# Notebook: a minibinder against a STAS domain from Pirellulaceae

The target is a sulfate transporter/antisigma-factor antagonist STAS domain protein from Pirellulaceae. The sequence used may be one domain of it.

Target sequence: MSNLGSSPVNHSNQNHRDPSIEKGPCSNNGSEQTVTCSTQQLNSLKNARKLSQELVRWMRRQTESQEQSSQSVQTLKLDLGGVDRLSSVGVNELIEINRKARKMGVKLILTEVGEAVQEVFAVTRLERMFHVVNTSPS

The binder is a minibinder of 80 residues.

Starting design: MKFEVTFEEDDFYSSIKLKFKGYVAVQYTFKDDDGEPIKVPPLIYKEGKGYKSLLGEPADTKEEFIERAEARIKYFIEND

Predicted starting complex, target first:
């Protein structure tokens, strides 16, 4: 195998060598992640499925990291502040995300749930399925 | 009419789902934090479309759910 004239293993990547920034300002919630959702993401079947698959991938990576880092519980927060309506597609996908989270030992929390979405949860009797934490501004 | 019926179950969650001509009817049951079984009112929707309808109170048996879901999907097909 002939060499091509340059060192193939040069890893002088600055992102790779900047651990202090990652440890200093962002180390406070290693067991918790927040994902912001939009009405379009949840109420389109295609977009909701993509979101669900992305969240499952994140949860799987978190579970694997937890085993290596001794973290006991991972929390996934879905910020629904940008969600002003929720169709049956969106309800179904939230249920499926919650199911997957529970199966993987991830605690799912829904935050910033507006009135329209809360009403959907009430009429579908989903308020006991989801862990909803809203920070009322006043 | 031939409906596709799917059952899924794990430690915390179960579902029965009927599909036909793009319509889906589903009923979930889950355990809350206290271990109490909670049945969710059945949902119906058409794939690629928004919410169509609820099917009323949760069914007590799989057979009841299937019967109600078939009737409702037939209604939407005939009137959609």
């Amino acid at each position: 195998m002939s060499n091509l004239g340059s060192s193939p293993v040069n890893h002088s990547n600055q992102n790779h060598r900047d651990p202090s920034i990652e440890k200093g300002p962002c180390s406070n919630n290693g067991s918790e992640q927040t994902v912001t959702c939009s009405t379009q993401q949840l109420n389109s079947l295609k977009n909701a499925r993509k979101l669900s698959q992305e969240l499952v991938r994140w949860m799987r990576r978190q579970t694997e990291s937890q085993e290596q880092s001794s973290q006991s519980v991972q929390t996934l927060k879905l910020d629904l502040g940008g969600v002003d309506r929720l169709s049956s597609v969106g309800v179904n996908e939230l249920i499926e995300i919650n199911r997957k989270a529970r199966k993987m030992g991830v605690k799912l929390i829904l935050t910033e749930v507006g009135e329209a979405v809360q009403e959907v949860f009430a009429v579908t009797r989903l308020e006991r399925m989801f862990h909803v934490v809203n920070t009322s501004p006043s | 009419m031939k409906f596709e019926v799917t059952f899924e179950e794990d430690d915390f969650y179960s579902s029965i789902k009927l599909k036909f001509k793009g319509y889906v009817a589903v009923q979930y049951t889950f355990k809350d934090d206290d271990g109490e079984p909670i049945k969710v009112p059945p949902l119906i929707y058409k794939e690629g479309k928004g919410y169509k309808s609820l099917l009323g109170e949760p069914a007590d048996t799989k057979e009841e759910f299937i019967e109600r879901a078939e009737a409702r999907i037939k209604y939407f097909i005939e009137n959609d």

Each effect below is computed, by comparing how a structure prediction model scores the interfaces; the structures are modelled too, and nothing is measured.

## The site

The starting design sits on target helices that supply L45, S88, V91, N92, I95, E96, R99, R102 and T124, and on a loop with R125, L126, R128 and M129. The surface is mixed: several arginines carry positive charge, E96 carries negative charge, and greasy side chains lie between them. On the binder, strands 1 and 2 face R99, strand 3 runs from N92 and E96 to the loop, and strand 5 covers S88, V91 and N92.

The starting design is the first reference. A variant replaces it only if its predicted binding is stronger, and later variants then build on the replacement.

## F to Y at position 12

F12 of the binder lies in a loop, with its ring against target R102. The substitution keeps the ring and adds a hydroxyl. Predicted binding is essentially unchanged, and the reference stays. Y12 still rests on R102, so the contact that matters here probably comes from the ring, which both residues have.

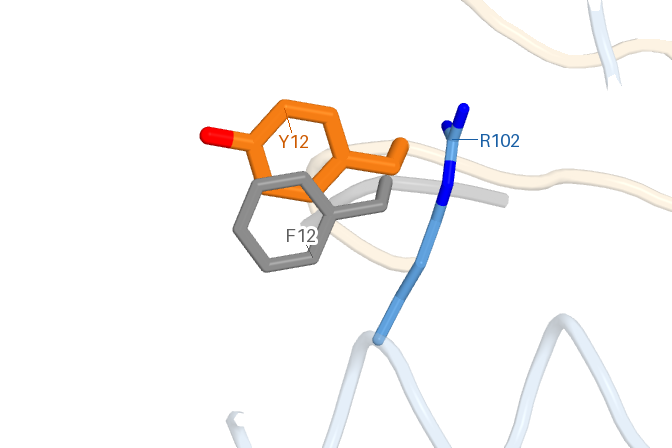
Close-up of F to Y at position 12 with target residue R102; the old side chain is gray, the new one orange and the target blue. Throughout, dashed lines are the polar contacts of just the one model drawn; the description keeps to bonds found in a majority of the models.

## K to Y at position 49

K49 sits in a binder loop at the edge of the interface and has no lasting contact with the target. Tyrosine swaps its charge for a large aromatic ring. The predicted effect is neutral, so the reference is kept. Y49 only grazes target V89, which is likely too little contact to matter.

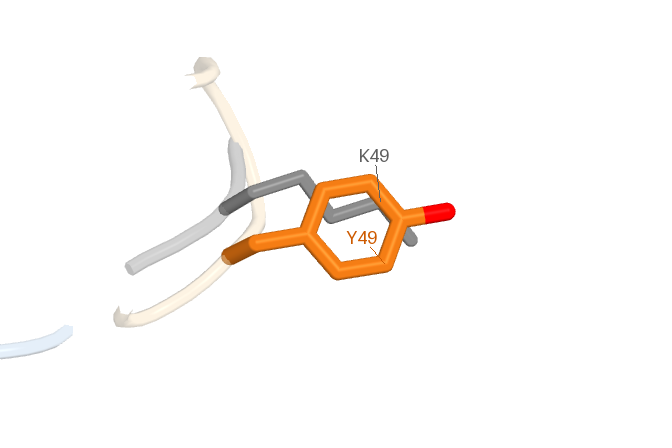
Close-up of K to Y at position 49; no target residue is close enough to be drawn.

## Y to L at position 13, V to N at position 40

Y13, on strand 2, lies against target R99 and M129. V40, in a loop, covers L126. The pair of substitutions trades an aromatic for a smaller greasy side chain and a greasy one for a polar amide. This variant is predicted to bind more weakly, and the reference stands. The model does not place either new side chain reliably, so the loss cannot be assigned to one of them.

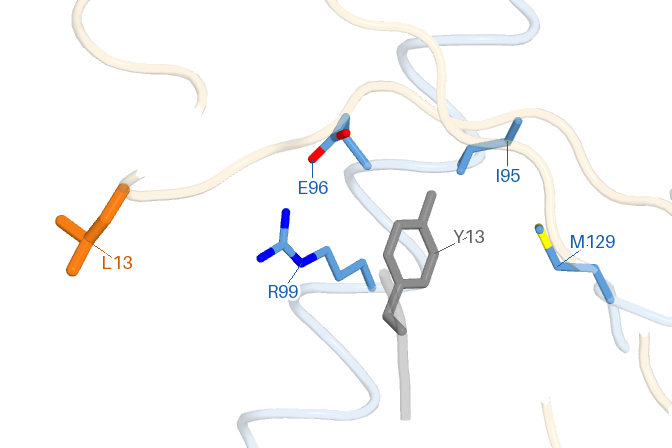
Close-up of Y to L at position 13, laid onto the earlier design's pose, with target residues I95, E96, R99 and M129.

## E to I at position 8, P to L at position 41, Y to D at position 45

E8, on strand 1, forms a salt bridge with target R99 but also sits near the like-charged E96. P41 packs against T124 and R125 from a loop, and Y45, on strand 5, covers S88 and N92. Together the three substitutions leave predicted binding about level, and the reference does not change. I8 loses its hold on the target, L41 keeps its neighbors and adds a backbone hydrogen bond to T124, and D45 hydrogen-bonds to S88 but no longer covers N92. Gains and losses may offset each other, though the set cannot show how much each counts.

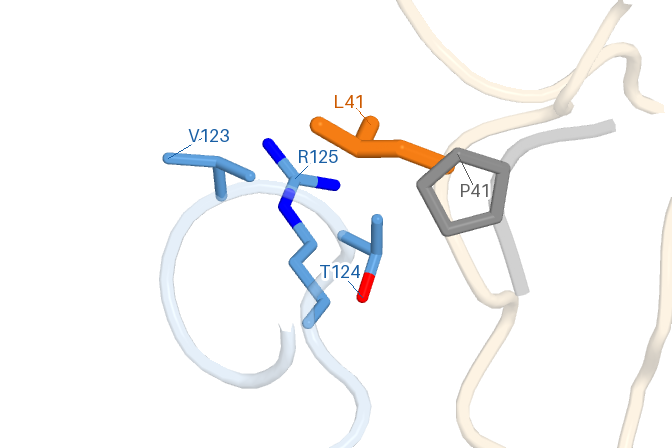
Close-up of P to L at position 41 with target residues V123, T124 and R125.

## K to E at position 49

Position 49 comes up again, this time with its charge reversed. In the reference, K49 has no steady partner on the target. In silico the variant performs on a par with the reference, which is retained. E49 finds no partner either, which fits a position too far from the target for its side chain to count.

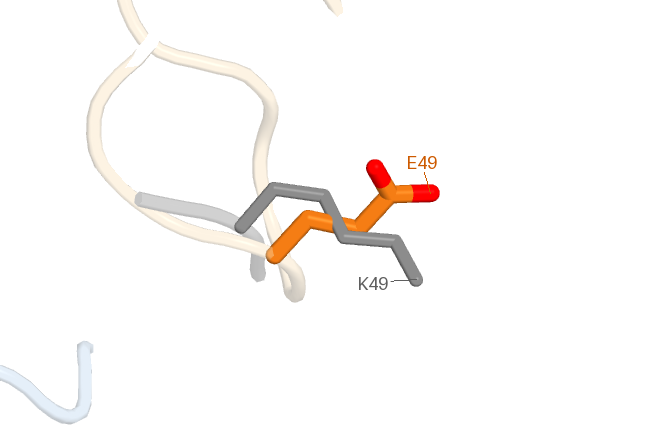
Close-up of K to E at position 49; no target residue is close enough to be drawn.

## F to I at position 30, K to Y at position 31, I to Y at position 44

F30, on strand 3, packs against target R128 and M129. Next to it, K31 uses its backbone to hydrogen-bond to R102, while I44, on strand 5, makes slight contact with S88. The variant underperforms the reference in silico and is set aside. None of the three new side chains has a trustworthy modelled position. Losing the ring at position 30 is one plausible cause, but two added tyrosines cloud the comparison.

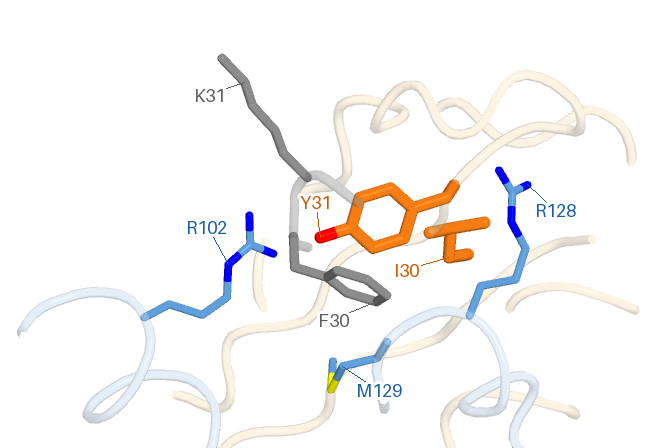
Close-up of F to I at position 30 and K to Y at position 31, laid onto the earlier design's pose, with target residues R102, R128 and M129.

## D to T at position 10

D10, on strand 1, forms a salt bridge with target R99. Threonine is of similar size and polar, but has no charge. This lone substitution is predicted to weaken binding, so D10 remains in the reference. The model gives no dependable placement for T10. The likely reason is the lost negative charge, which a hydroxyl cannot replace opposite an arginine.

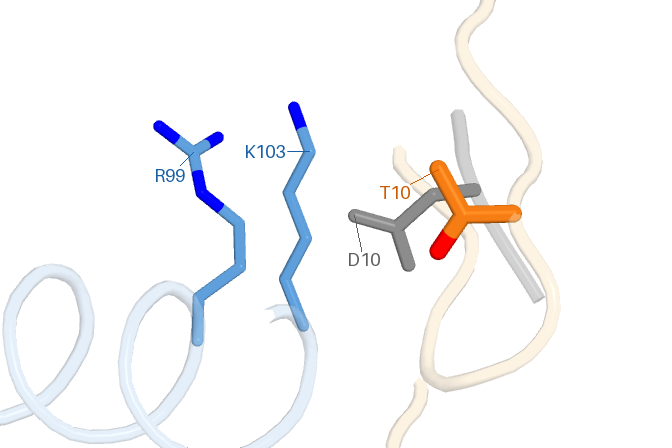
Close-up of D to T at position 10 with target residues R99 and K103.

## K to E at position 31, G to L at position 50

K31 contributes a backbone hydrogen bond to target R102, and G50, in a loop, lies lightly against S87 and S88. The substitutions reverse a charge and put a bulky side chain where there was none. The predicted effect is negative, and the reference holds. Neither residue is placed with confidence. Crowding by L50 is possible, but the pair does not separate it from the charge change.

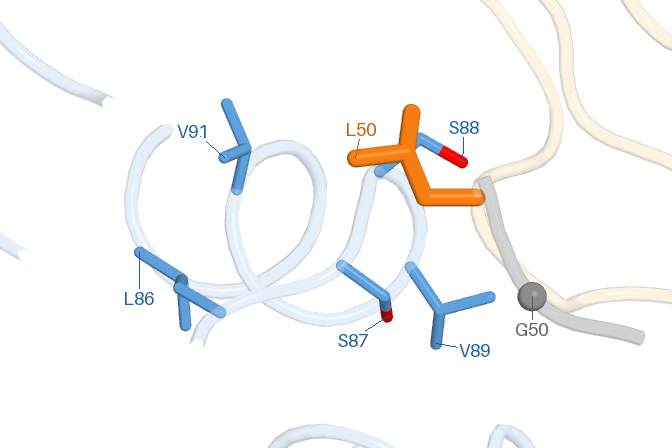
Close-up of G to L at position 50, laid onto the earlier design's pose, with target residues L86, S87, S88, V89 and V91.

## Y to M at position 13

In the reference, Y13 packs against target R99 and M129. Methionine replaces the ring with a slim, flexible, greasy chain. The variant outperforms the reference by a wide margin in silico and becomes the new reference. M13 keeps both neighbors and adds I95, while D34 elsewhere gains a salt bridge with R128. A flexible side chain probably fits better among these greasy and arginine neighbors.

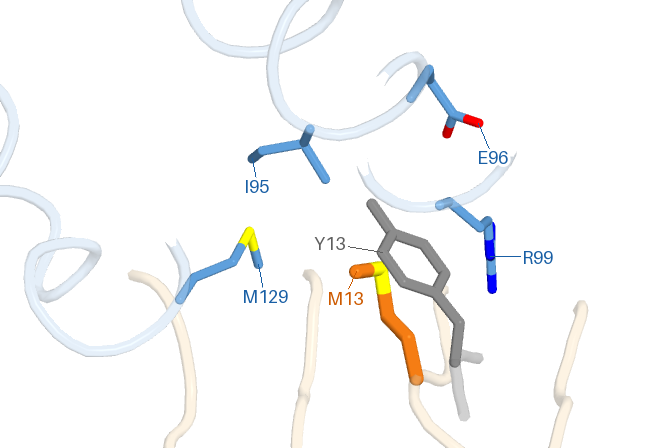
Close-up of Y to M at position 13 with target residues I95, E96, R99 and M129.

## F to I at position 30, D to L at position 33, K to T at position 52

F30 now touches target L126, R128 and M129. D33, in a loop, has no steady contact, and K52, on strand 6, packs against S87 and S88. With all three substitutions, predicted binding is much weaker, and the reference is unchanged. The model cannot settle any of the new residues. Isoleucine lacks the ring of F30, but this set does not isolate that loss.

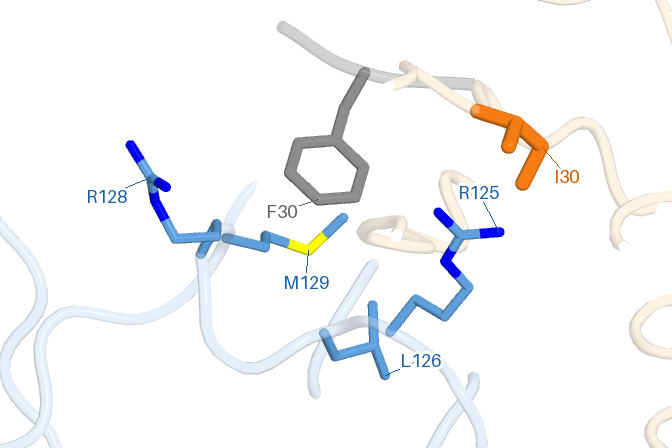
Close-up of F to I at position 30, laid onto the earlier design's pose, with target residues R125, L126, R128 and M129.

## F to Y at position 12, Y to R at position 45

F12 rests on target R102, and Y45 packs against V89 and N92. One substitution keeps an aromatic, while the other puts a positive charge on strand 5. The variant is predicted to bind more weakly than the reference, which stays. Y12 still holds R102, but R45 loses its packing and comes near R49, another positive charge. That repulsion is the likelier cause, since tyrosine at position 12 was neutral by itself in the starting design.

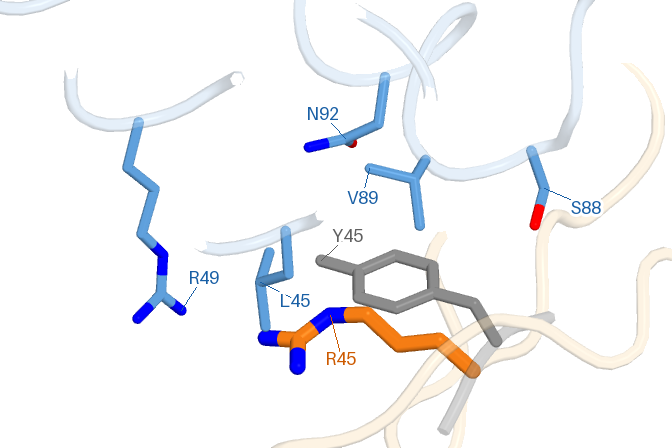
Close-up of Y to R at position 45 with target residues L45, R49, S88, V89 and N92.

## F to M at position 12

F12 is still the ring against target R102. Here methionine replaces it, greasy but not aromatic. Predicted binding is weaker, and the reference keeps F12. M12 makes only slight contact with R102. An aromatic ring can interact favorably with a positive charge, which probably explains why phenylalanine and tyrosine hold this spot and methionine does not.

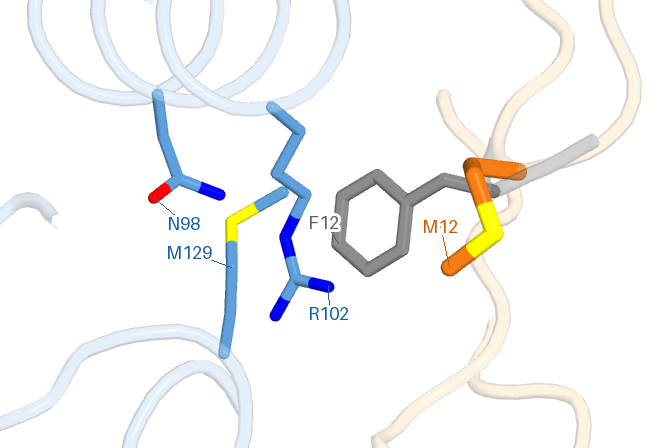
Close-up of F to M at position 12 with target residues N98, R102 and M129.

## D to R at position 34, I to Y at position 38, V to N at position 40

D34 forms a salt bridge with target R128, I38 packs against R125 and R128, and V40 covers L126. The variant falls behind the reference in silico and is dropped. R34 has no steady contact, Y38 gains a hydrogen bond to the backbone of R125 while still packing on R128, and N40 stays against L126. Losing a negative charge beside R128 is a reasonable suspect, though the three changes are not separated.

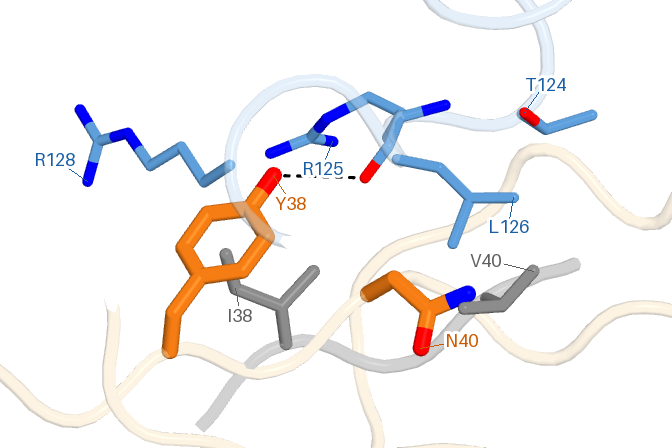
Close-up of I to Y at position 38 and V to N at position 40 with target residues T124, R125, L126 and R128.

## E to D at position 8, K to T at position 52

E8 forms a salt bridge with target R99, and K52 packs against S87 and S88. The first substitution shortens an acid, and the second replaces a long charged chain with a small polar one. The pair is predicted to strengthen binding and is carried forward as the new reference. T52 keeps its packing and hydrogen-bonds to both the side chain and the backbone of S88, while D8 hydrogen-bonds to R99 through its own backbone. A small hydroxyl suits a serine-rich patch, but the gain belongs to the pair.

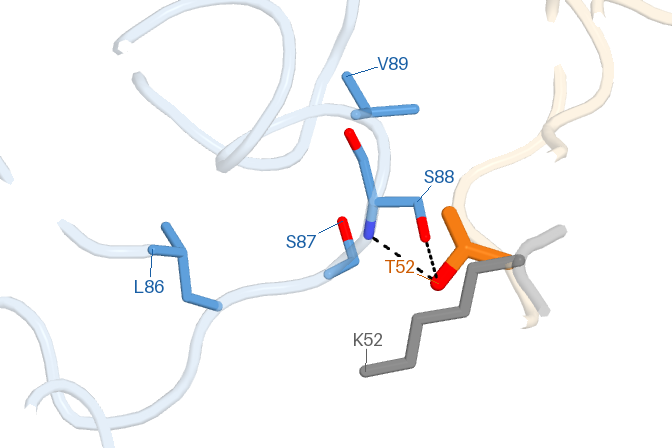
Close-up of K to T at position 52 with target residues L86, S87, S88 and V89.

## M to Q at position 13, D to S at position 33, P to Q at position 58

M13 packs against target I95, R99 and M129, and its backbone hydrogen-bonds to R99. D33 has no steady contact, and P58 lies lightly against R125. Predicted binding drops sharply with these substitutions, and the reference remains. None of the new side chains is confidently placed. Glutamine is about as long as methionine but polar, a poor match for I95 and M129, so position 13 is the leading suspect.

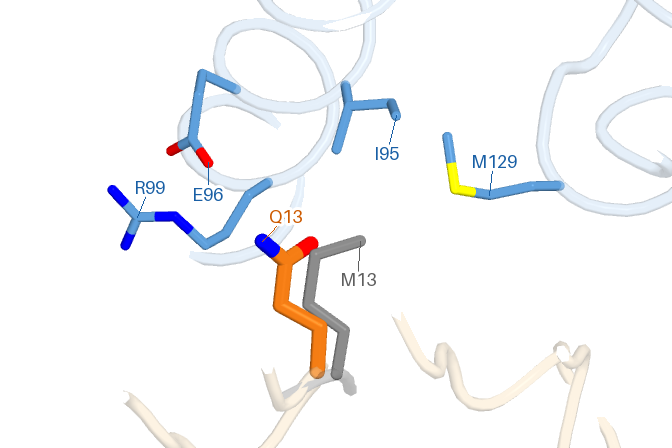
Close-up of M to Q at position 13 with target residues I95, E96, R99 and M129.

## F to Y at position 12, F to Y at position 30, L to I at position 54

F12 rests on target R102, F30 packs against R128 and M129, and L54, on strand 6, covers T124. Two rings gain hydroxyls, and one greasy side chain changes shape. The predicted effect is positive, and this variant becomes the reference. Y30 keeps its packing, reaches L126 and hydrogen-bonds to the backbone of R125 and M129. Y12 stays on R102, while I54 makes only slight contact with S88, V123 and T124. The new hydrogen bonds make Y30 the likeliest contributor, though it is not tested alone.

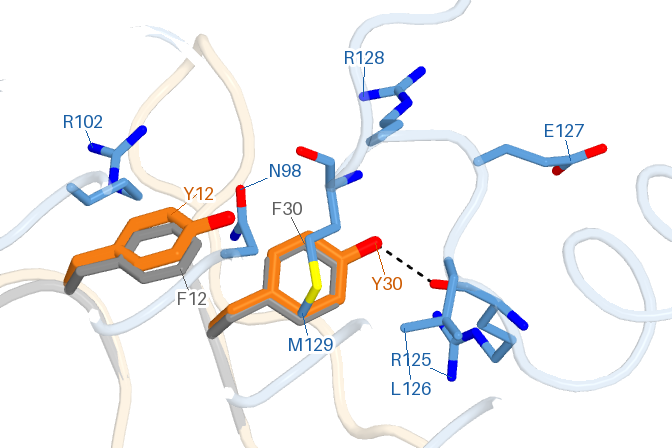
Close-up of F to Y at positions 30 and 12 with target residues N98, R102, R125, L126, E127, R128 and M129.

## M to F at position 13, K to N at position 17

M13 packs against target I95, R99 and M129 and hydrogen-bonds to R99 through its backbone. K17, also on strand 2, barely reaches E96. This variant is predicted to bind less tightly, and the reference stands. F13 shifts toward R102, losing I95 and the backbone bond, and D10 loses its salt bridge with R99. A rigid ring probably fits this pocket less well than methionine, although N17 also gives up its slight contact.

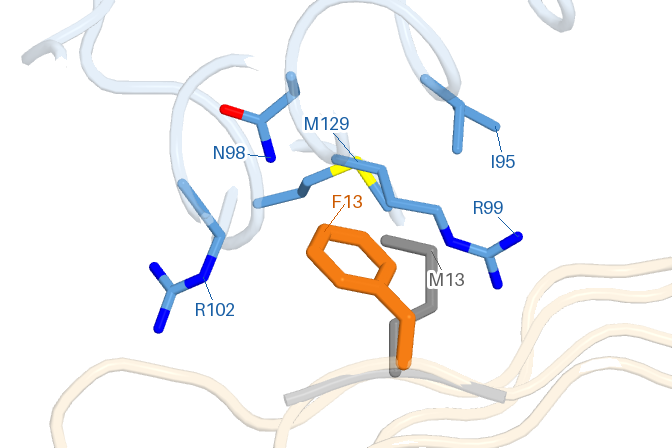
Close-up of M to F at position 13 with target residues I95, N98, R99, R102 and M129.

## Y to K at position 28, K to Q at position 39, S to Y at position 53

Y28, on strand 3, hydrogen-bonds to target N92 and E96 and packs against both and I95. K39 lightly touches R125, and S53 uses its backbone to hydrogen-bond to S88. The three substitutions together cause a large predicted loss, leaving the reference in place. No new side chain has a reliable position. Lysine could pair with E96 but lacks the ring that covers I95; even so, the changes at 39 and 53 may share the blame.

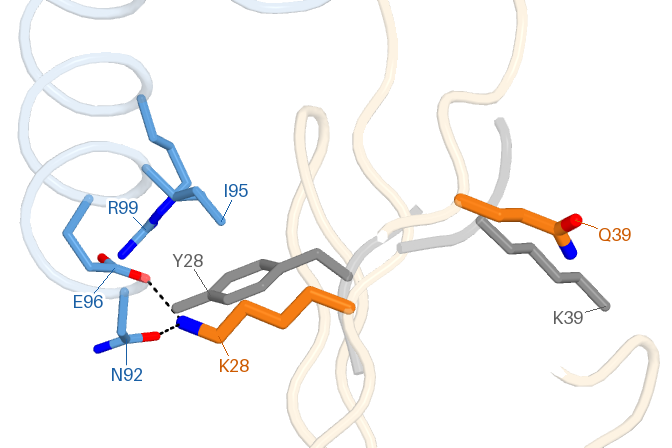
Close-up of Y to K at position 28 and K to Q at position 39 with target residues N92, I95, E96 and R99.

## D to E at position 8, V to I at position 26

D8 forms a salt bridge with target R99 and packs against it. V26, on strand 3, only brushes N92. Both substitutions are conservative, and predicted binding is about equal, so D8 and V26 stay in the reference. E8 keeps the salt bridge, and I26 brushes N92 as before, but M13 loses its backbone bond to R99 and its packing on M129. The preserved charge pair may explain why so little changes overall.

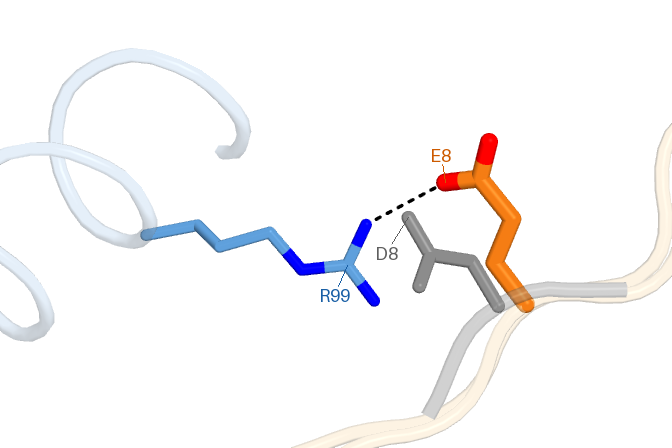
Close-up of D to E at position 8 with target residue R99.

## The best design

The best design is the variant that brought in Y12, Y30 and I54, on top of M13, D8 and T52. It is predicted to bind far more tightly than the starting design, with a confidently modelled interface.

Final design: MKFEVTFDEDDYMSSIKLKFKGYVAVQYTYKDDDGEPIKVPPLIYKEGKGYTSILGEPADTKEEFIERAEARIKYFIEND

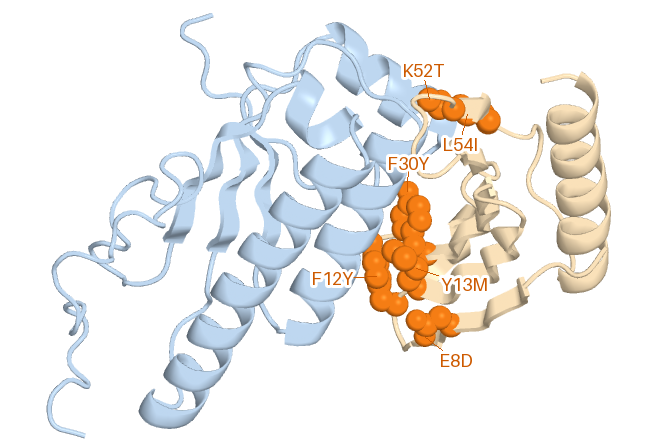
The whole final complex, with the target pale blue, the binder pale orange and the side chains that differ from the start as orange spheres.

## What this target wants from a binder

The predictions favor negative charge facing R99. D10 has the clearest support, since threonine alone weakens predicted binding. At position 8 either acid works, and the level result with isoleucine, in a mixed set, suggests this charge is less critical. Acids at 32 and 34 can meet R128 in the same way.

Position 13 favors methionine, which reaches I95, R99 and M129. Tyrosine is clearly poorer there, and leucine, glutamine and phenylalanine all appear in weaker sets. Position 12 needs an aromatic ring on R102; methionine is not enough.

On strand 3, Y28 and Y30 combine packing with hydrogen bonds, to N92 and E96 and to the loop backbone respectively. Replacing Y28 with lysine, or the earlier F30 with isoleucine, coincides with losses, but always beside other changes. Greasy side chains at 38, 40, 41 and 43 cover the spaces between the charges, and Y45 covers S88, V89 and N92. Near S88, a small hydroxyl residue such as T52 looks suitable, though it also appears in one much weaker set.

What the predictions advise against is positive charge near R49, the loss of D10, and, more tentatively, bulk at G50. Position 49 is tolerant, so changes there are unlikely to help much.